Student: Which surface of the target does the binder cover? The target is a bacterial bAvd-like domain-containing protein, and the binder an 83-residue miniprotein.

Target: MSTNTTNPQAAIHHKCRELILLLNVNLNHFPRHEKYGLCQEIRQAVYDVLAGIVECQKRYHNKTSLSKLDVRHEQLRTFVNLAFELGYFEFEHHKRARSAAESLRRYTAVSVLINELGAMIGGWIRSLRASPQAE

Starting binder: DISERDIEEFRRLIRENKDDIDDGYISSEDFEKILNIIINLLDGSDDEDVIGEIIRFLKTLVEKSKNPQIRAVAKIILRILEQ

The predicted pose of the binder on its target:
Amino acid sequence: MSTNTTNPQAAIHHKCRELILLLNVNLNHFPRHEKYGLCQEIRQAVYDVLAGIVECQKRYHNKTSLSKLDVRHEQLRTFVNLAFELGYFEFEHHKRARSAAESLRRYTAVSVLINELGAMIGGWIRSLRASPQAE
Amino acid sequence: DISERDIEEFRRLIRENKDDIDDGYISSEDFEKILNIIINLLDGSDDEDVIGEIIRFLKTLVEKSKNPQIRAVAKIILRILEQ
């Protein structure tokens, strides 16, 4: 009996939950005027990704649901990248090198999780190309 | 304290990937490795020569990279470093 075997469906759930936790930590530091703007959009997007994962896991024929999940994931990436472009990962601005390092560290931690989640979604989609399914 | 190993590894990675960088085909995996080293260098140093090397690398990525995400990240870091 092995307790260390990673279930791919459990792995994608765990990755998404890890991303949600990290995003919420960073979102708490975004400007207050974004609370119902970009912060809300990012929270909604990542919760939609989580819901999409559950939907894909529960549907017998999930090609359409996976395509939707892929779109939701890209929307999430787009909003997070916009936040980085707008400087929302830059909290304390003592020196330019330190500010760049901190902003990049925070963004990179989030971006790595988004990329890993994207790889899992992409692998899931590719596995369906080996299985005939109704169009 | 800045690590001489980090400076040498940055320069080594740039040399090893020079053709890919110049042709715009640096992989996301290699970019992440270089970014982690850049973070450590910027966190540990106000050395303008090191910062200058980082800026030149990022400018090359903005000009040459065929990956829109790599170009975007490079532009954002440049904006911070050049303000």
């Amino acid at each position: 009996m092995s307790t260390n075997t990673t279930n791919p469906q459990a792995a994608i759930h765990h990755k998404c939950r890890e991303l949600i936790l990290l995003l919420n930590v960073n979102l708490n530091h975004f400007p207050r005027h974004e609370k119902y703007g970009l912060c809300q959009e990012i929270r909604q997007a990542v919760y939609d990704v989580l819901a999409g994962i559950v939907e894909c896991q529960k549907r017998y024929h999930n090609k359409t649901s996976l395509s939707k999940l892929d779109v939701r994931h890209e929307q999430l990436r787009t909003f997070v990248n916009l936040a980085f472009e707008l400087g929302y990962f830059e909290f304390e601005h003592h020196k330019r090198a330190r500010s760049a390092a901190e902003s990049l560290r925070r963004y990179t931690a989030v971006s790595v999780l988004i990329n890993e989640l994207g790889a899992m979604i992409g692998g899931w989609i590719r596995s369906l190309r080996a299985s005939p399914q109704a169009e | 304290d800045i690590s001489e190993r980090d400076i040498e590894e940055f320069r080594r990675l740039i040399r090893e990937n020079k053709d890919d960088i110049d042709d715009g085909y640096i992989s996301s995996e290699d970019f992440e490795k270089i970014l982690n080293i850049i973070i450590n260098l910027l966190d540990g140093s106000d050395d303008e020569d090191v910062i200058g090397e980082i800026i030149r690398f990022l400018k090359t990525l903005v000009e040459k990279s065929k990956n829109p995400q790599i170009r975007a990240v490079a532009k954002i870091i440049l904006r911070i470093l050049e303000q």

Tutor: A mostly helical patch. Target F84, A97, A100, A101 and L104 offer nonpolar surface, with charged E85, E90, R96, R98 and R105 around them. The binder covers it with helices 2 and 4. All structures and binding changes here come from calculation, not experiment.

Student: Taking the start as our working design, what do binder mutations L42F and D46N do?

Tutor: Predicted affinity falls sharply. L42, in helix 2, rested on target A97 and A101, while loop residue D46 paired with target K95. A ring may crowd those alanines, and asparagine gives up the charge, but no reliable binding pose emerges to check either idea.

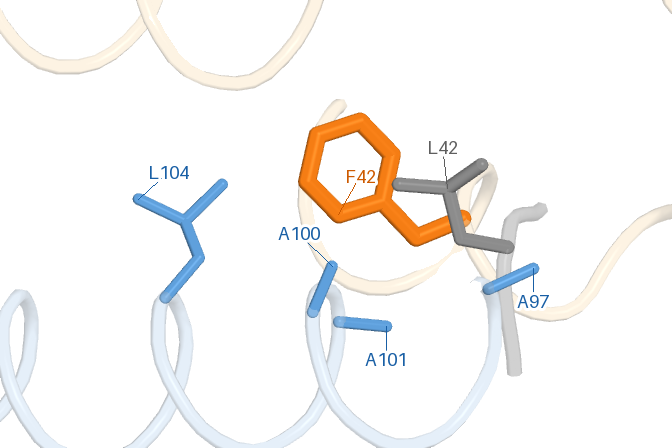
L42F beside target A97, A100, A101 and L104, with the old side chain gray, the new orange and target residues blue. Throughout, dashed lines are the polar contacts of just the one model drawn; only those that persist from model to model count as bonds in the text.

Student: And S45F with V73F?

Tutor: The calculation disfavors them. Loop residue S45 only grazed target A97, and V73, in helix 4, lay against target F84. The new placement is uncertain, though either ring could be too bulky.

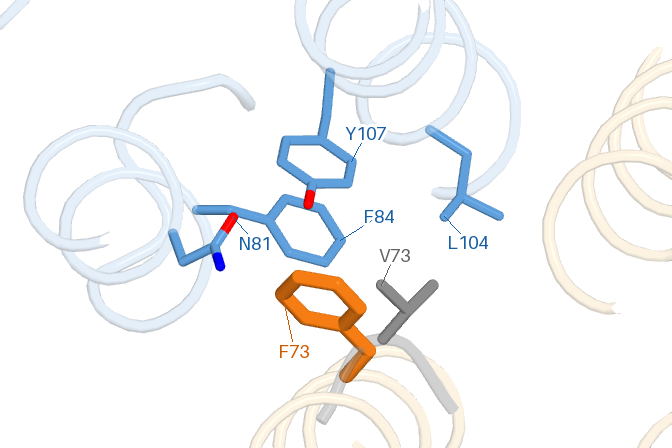
V73F with target N81, F84, L104 and Y107.

Student: What about L42W and E82K?

Tutor: They are predicted to be very harmful, and the pose is unresolved. Tryptophan may overfill leucine's place on target A97 and A101. The other mutation puts a positive charge where E82 brushed target R96, which could repel it.

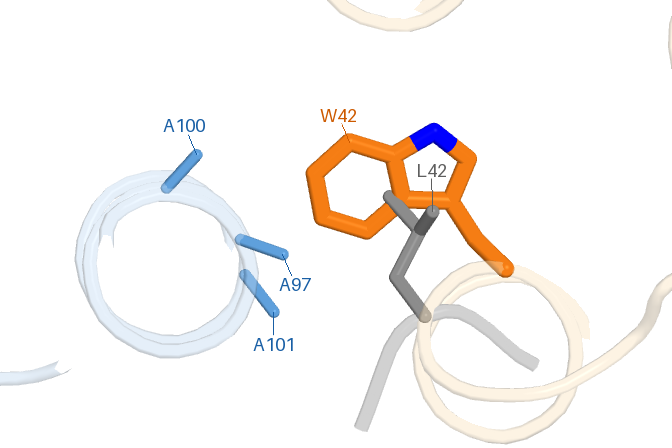
L42W with target A97, A100 and A101.

Student: How do I39L and D43E fare?

Tutor: Both keep their chemical class, yet predicted affinity drops steeply. In helix 2, I39 lay on target L104 and R105, and D43 formed salt bridges with target R98 and R105. Branching or reach may matter, but there is no trustworthy pose to say.

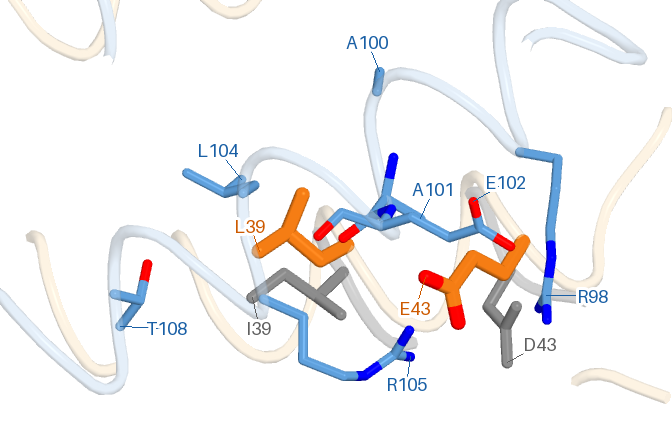
I39L and D43E laid onto the earlier pose, near target R98, A101, L104 and R105.

Student: Suppose we combine V73A, I76V and Q83F.

Tutor: That is disfavored by the calculation. V73 and I76 both touched target F84, and I76 also met target E85, so shrinking both may leave the ring poorly covered. Q83 hardly reached target R96. The new contacts are uncertain.

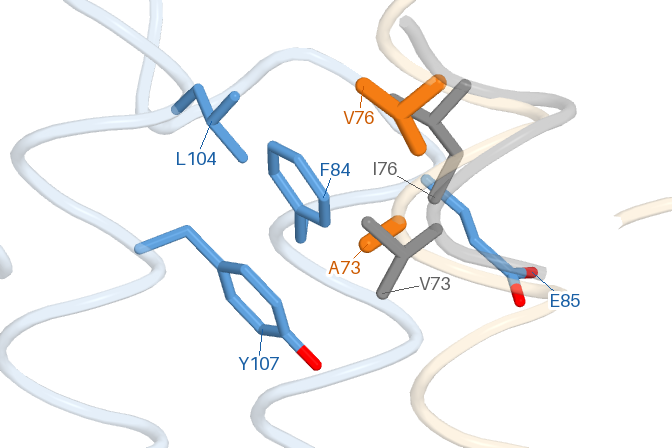
I76V and V73A with target F84, E85, L104 and Y107.

Student: What happens with Q69E and I80K?

Tutor: Predicted affinity falls. In helix 4, Q69 skimmed target N81, Y107 and S111, while I80 sat against target E90, S99 and A100. Both gain a charge, which is costly to bury unpaired, but without a dependable pose neither can be blamed.

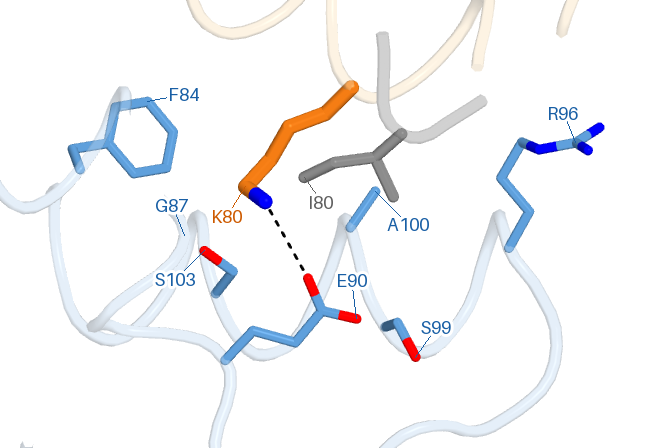
I80K with target F84, E90, S99 and A100.

Student: And L35I with L42H?

Tutor: The calculation strongly disfavors the pair and finds no convincing pose. L35, in helix 2, touched target L104, and isoleucine branches differently. Histidine brings a polar ring to target A97 and A101, whose methyl groups offer it no hydrogen bond.

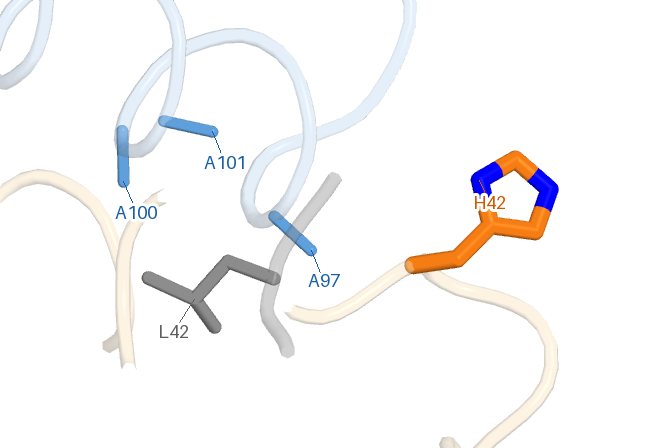
L42H laid onto the earlier pose, with target A97, A100 and A101.

Student: What about L35N with I80K?

Tutor: Predicted affinity rises greatly, and this becomes the working design. N35 keeps the contact with target L104 and adds a hydrogen bond to target T108. K80 still rests on target A100 and forms a salt bridge with target E90, which binder R79 gives up. Lysine plausibly suits this spot by offering both a hydrocarbon stem and a charged tip. Since I80K also appeared in a disfavored design, the credit belongs to the pair.

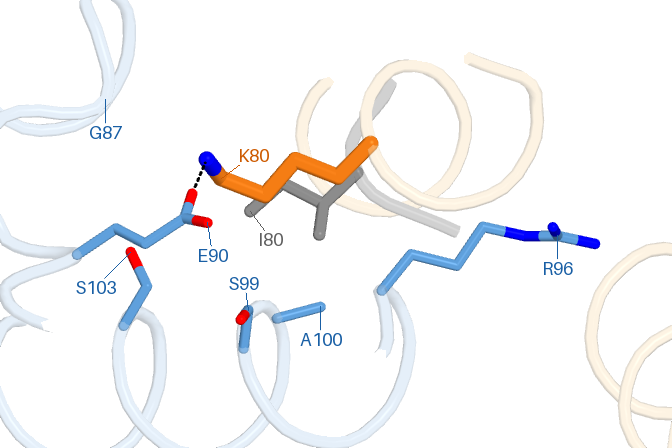
I80K with target E90, S99, A100 and S103.

Student: On that background, what do D43E, D46E and A72F do?

Tutor: They are predicted to be helpful, and all three carry forward. A72, in helix 4, had no lasting contact, whereas F72 lies against target N81, F84 and E85. E43 keeps the salt bridge to target R105, adds packing on target A101, and no longer sits close to the like charge of target E102. Position 46 loses a faint contact with target K95. The added packing may explain the gain, though no mutation is isolated.

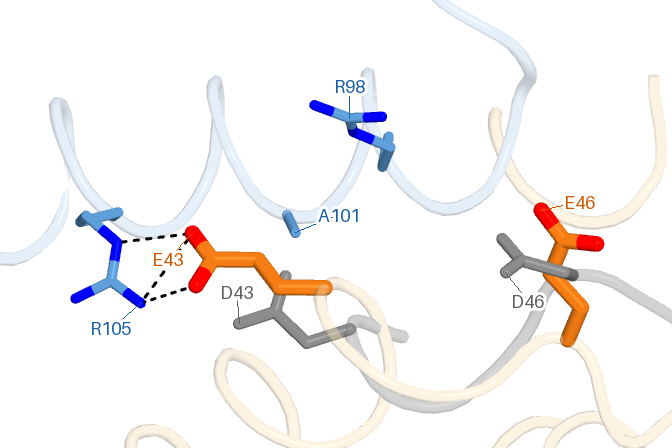
D43E and D46E with target R98, A101 and R105.

Student: How about I39L, E43M and F72D?

Tutor: Predicted affinity plunges, and no pose is credible. Methionine cannot keep the salt bridge to target R105, and aspartate replaces a packed ring with a negative charge near target E85. I39L again alters the shape facing target L104.

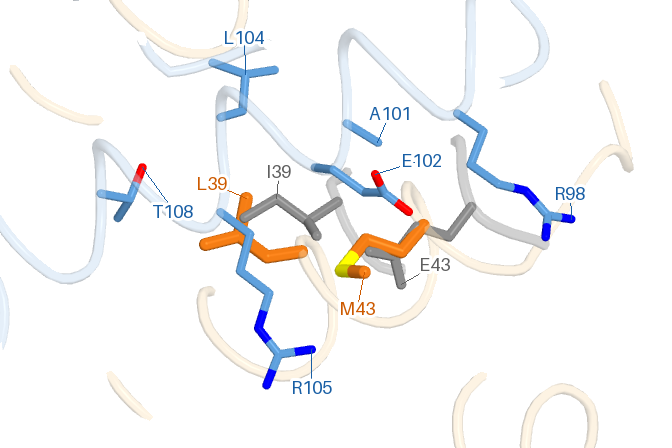
I39L and E43M with target A101, L104 and R105.

Student: And E32M with F72K?

Tutor: They are heavily disfavored by the calculation. E32, in helix 2, scarcely met target V112, so losing the ring against target N81, F84 and E85 seems the likelier cause. That is inference, as the pose is unclear.

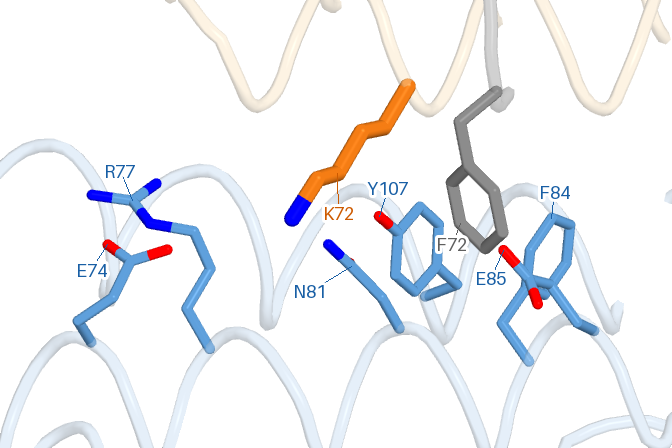
F72K with target N81, F84, E85 and Y107.

Student: What comes of E43D, F72Y and R79Y?

Tutor: They are predicted to be harmless but no real help, so the working design stays. D43 retains the salt bridge to target R105 without the packing on target A101. Y72 still covers target N81 and F84, losing target E85 but hydrogen bonding to the N81 backbone. Position 79 loses only a glancing touch on target E85. Either aromatic ring seems acceptable at binder position 72.

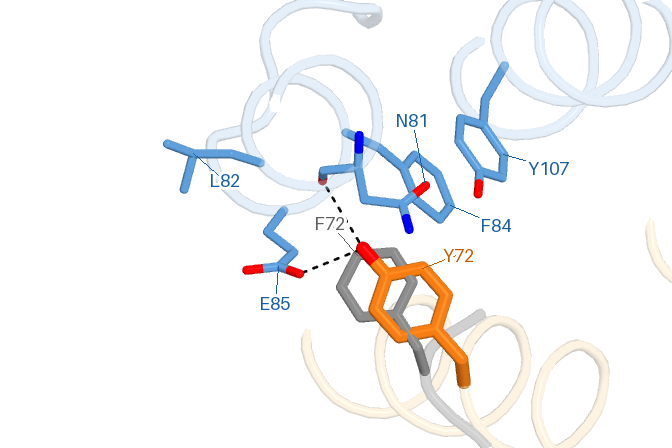
F72Y with target N81, F84, E85 and Y107.

Student: What about I39M and Q69A?

Tutor: Predicted affinity falls a long way. In the working design, Q69 hydrogen bonds to target N81 and Y107, which alanine's side chain cannot do. Flexible methionine may also fit target L104 and R105 less well than isoleucine. No firm pose separates these explanations.

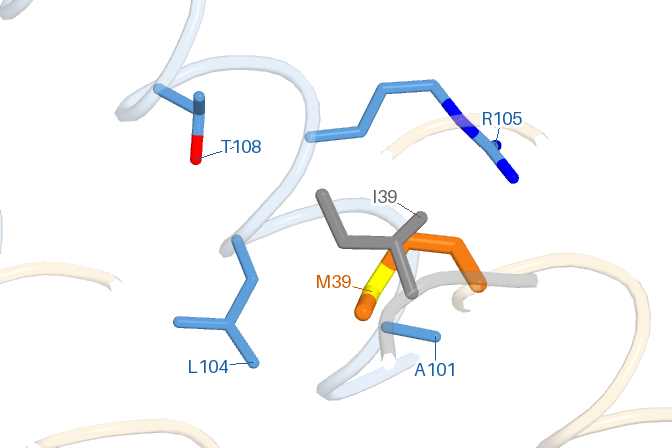
I39M with target A101, L104, R105 and T108.

Student: And E32S with I76V?

Tutor: The calculation favors them, giving a new working design. S32 drops a marginal contact with target V112, and V76 touches target F84 and E85 just as isoleucine did. These contacts do not explain the gain. I76V was also in a disfavored design, but V73 stays intact here.

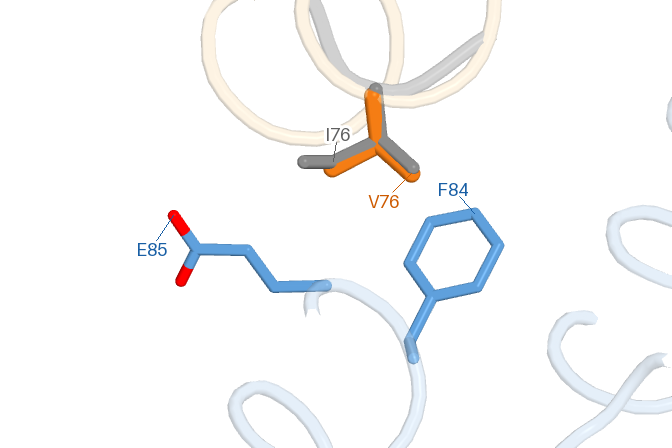
I76V with target F84 and E85.

Student: What do I38V, L42M and I51F do?

Tutor: The trio is predicted to be severely harmful, leaving the pose in doubt. I38 only skirted target L104, as I51, in helix 3, did target R96 and A97, so those mutations might disturb the binder's own packing. Methionine may also match target A97 and A101 less closely than leucine.

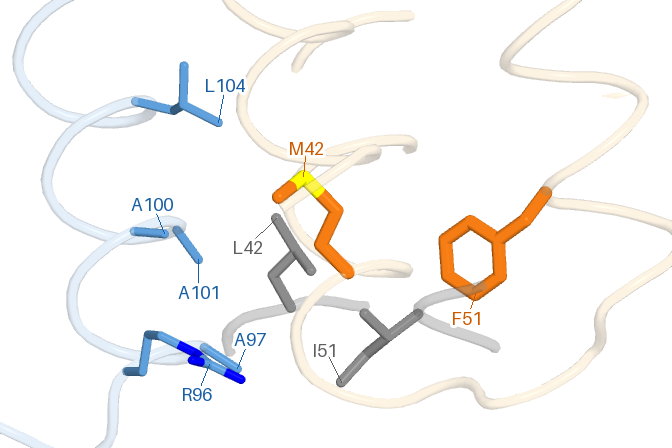
L42M and I51F with target R96, A97, A101 and L104.

Student: How about N36F, I39S and I77M?

Tutor: Predicted affinity is about level, and we keep the working design. N36 had no stable contact, but F36 lies on target R105, T108 and A109. S39 gives up target L104 and hydrogen bonds to target R105 and the A101 backbone. M77, in helix 4, adds target A100 to its contacts with F84 and L104. Gains and losses may cancel, so binder position 39 can evidently be small and polar in this company.

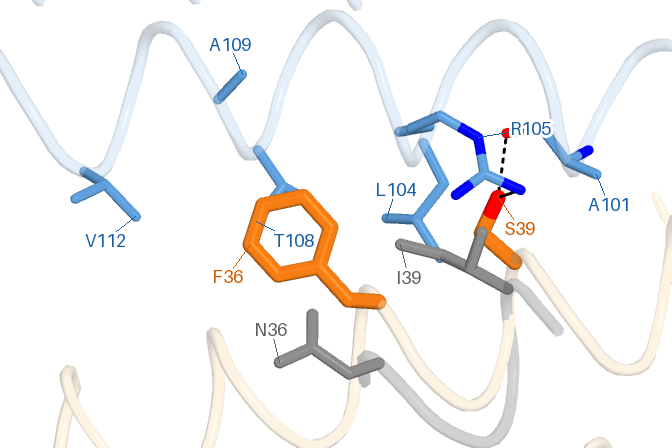
I39S and N36F with target A101, R105, T108 and A109.

Student: And E43D, L81Q and Q83Y?

Tutor: These are disfavored by the calculation. Binder L81 packed on target A100 and made a backbone hydrogen bond to target R96, while glutamine makes only faint contact. Y83 picks up a backbone bond to R96. D43 pairs with target R98 and R105 but sits near negative E102. Elsewhere, some packing is gained, but binder Q69 loses target Y107 and binder V73 loses target F84. E43D was tolerated earlier, so L81Q is a reasonable suspect, though unproven.

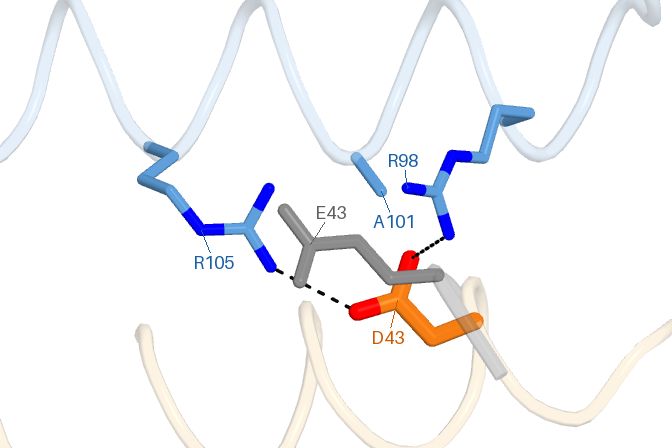
E43D with target R98, A101 and R105.

Student: Which design is best overall?

Tutor: The one carrying E32S, L35N, D43E, D46E, A72F, I76V and I80K. Its predicted affinity is far above the start's, and its interface is modelled with confidence.

Final binder: DISERDIEEFRRLIRENKDDIDDGYISSEDFSKINNIIINLLEGSEDEDVIGEIIRFLKTLVEKSKNPQIRFVAKVILRKLEQ

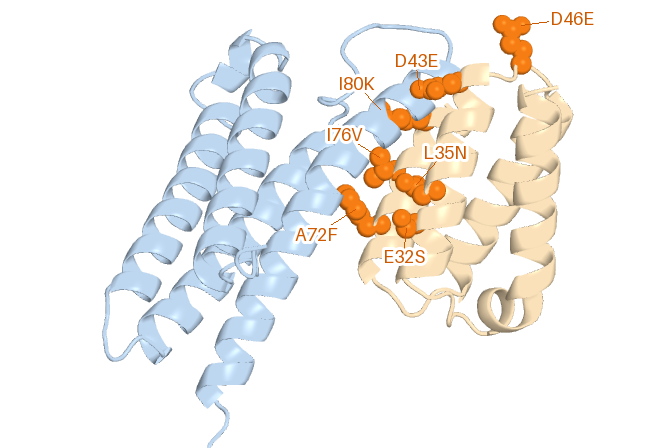
The final complex, with the target pale blue, the binder pale orange and side chains that differ from the start as orange spheres.

Student: So what does this target want from a binder?

Tutor: The predictions favor close nonpolar packing edged by matched polar groups, although mutations always came in sets, so single positions are inferred. Around target F84, they favor an aromatic ring at binder 72 and compact aliphatic residues at 73 and 76. Binder I77 spans target F84 and L104, I39 covers target L104 and R105, and leucines at binder 42 and 81 cover target A97, A101 and A100.

At the edges, they favor binder N35 for target T108, Q69 for target N81 and Y107, an acid at binder 43 for target R105, and K80 for target E90. Binder N40 and E48 also engage target R105 and R96, respectively.

They argue against replacing binder L42, putting a charge at 72, using leucine or methionine at 39, or giving up Q69's amide, since every design with one of those mutations is disfavored.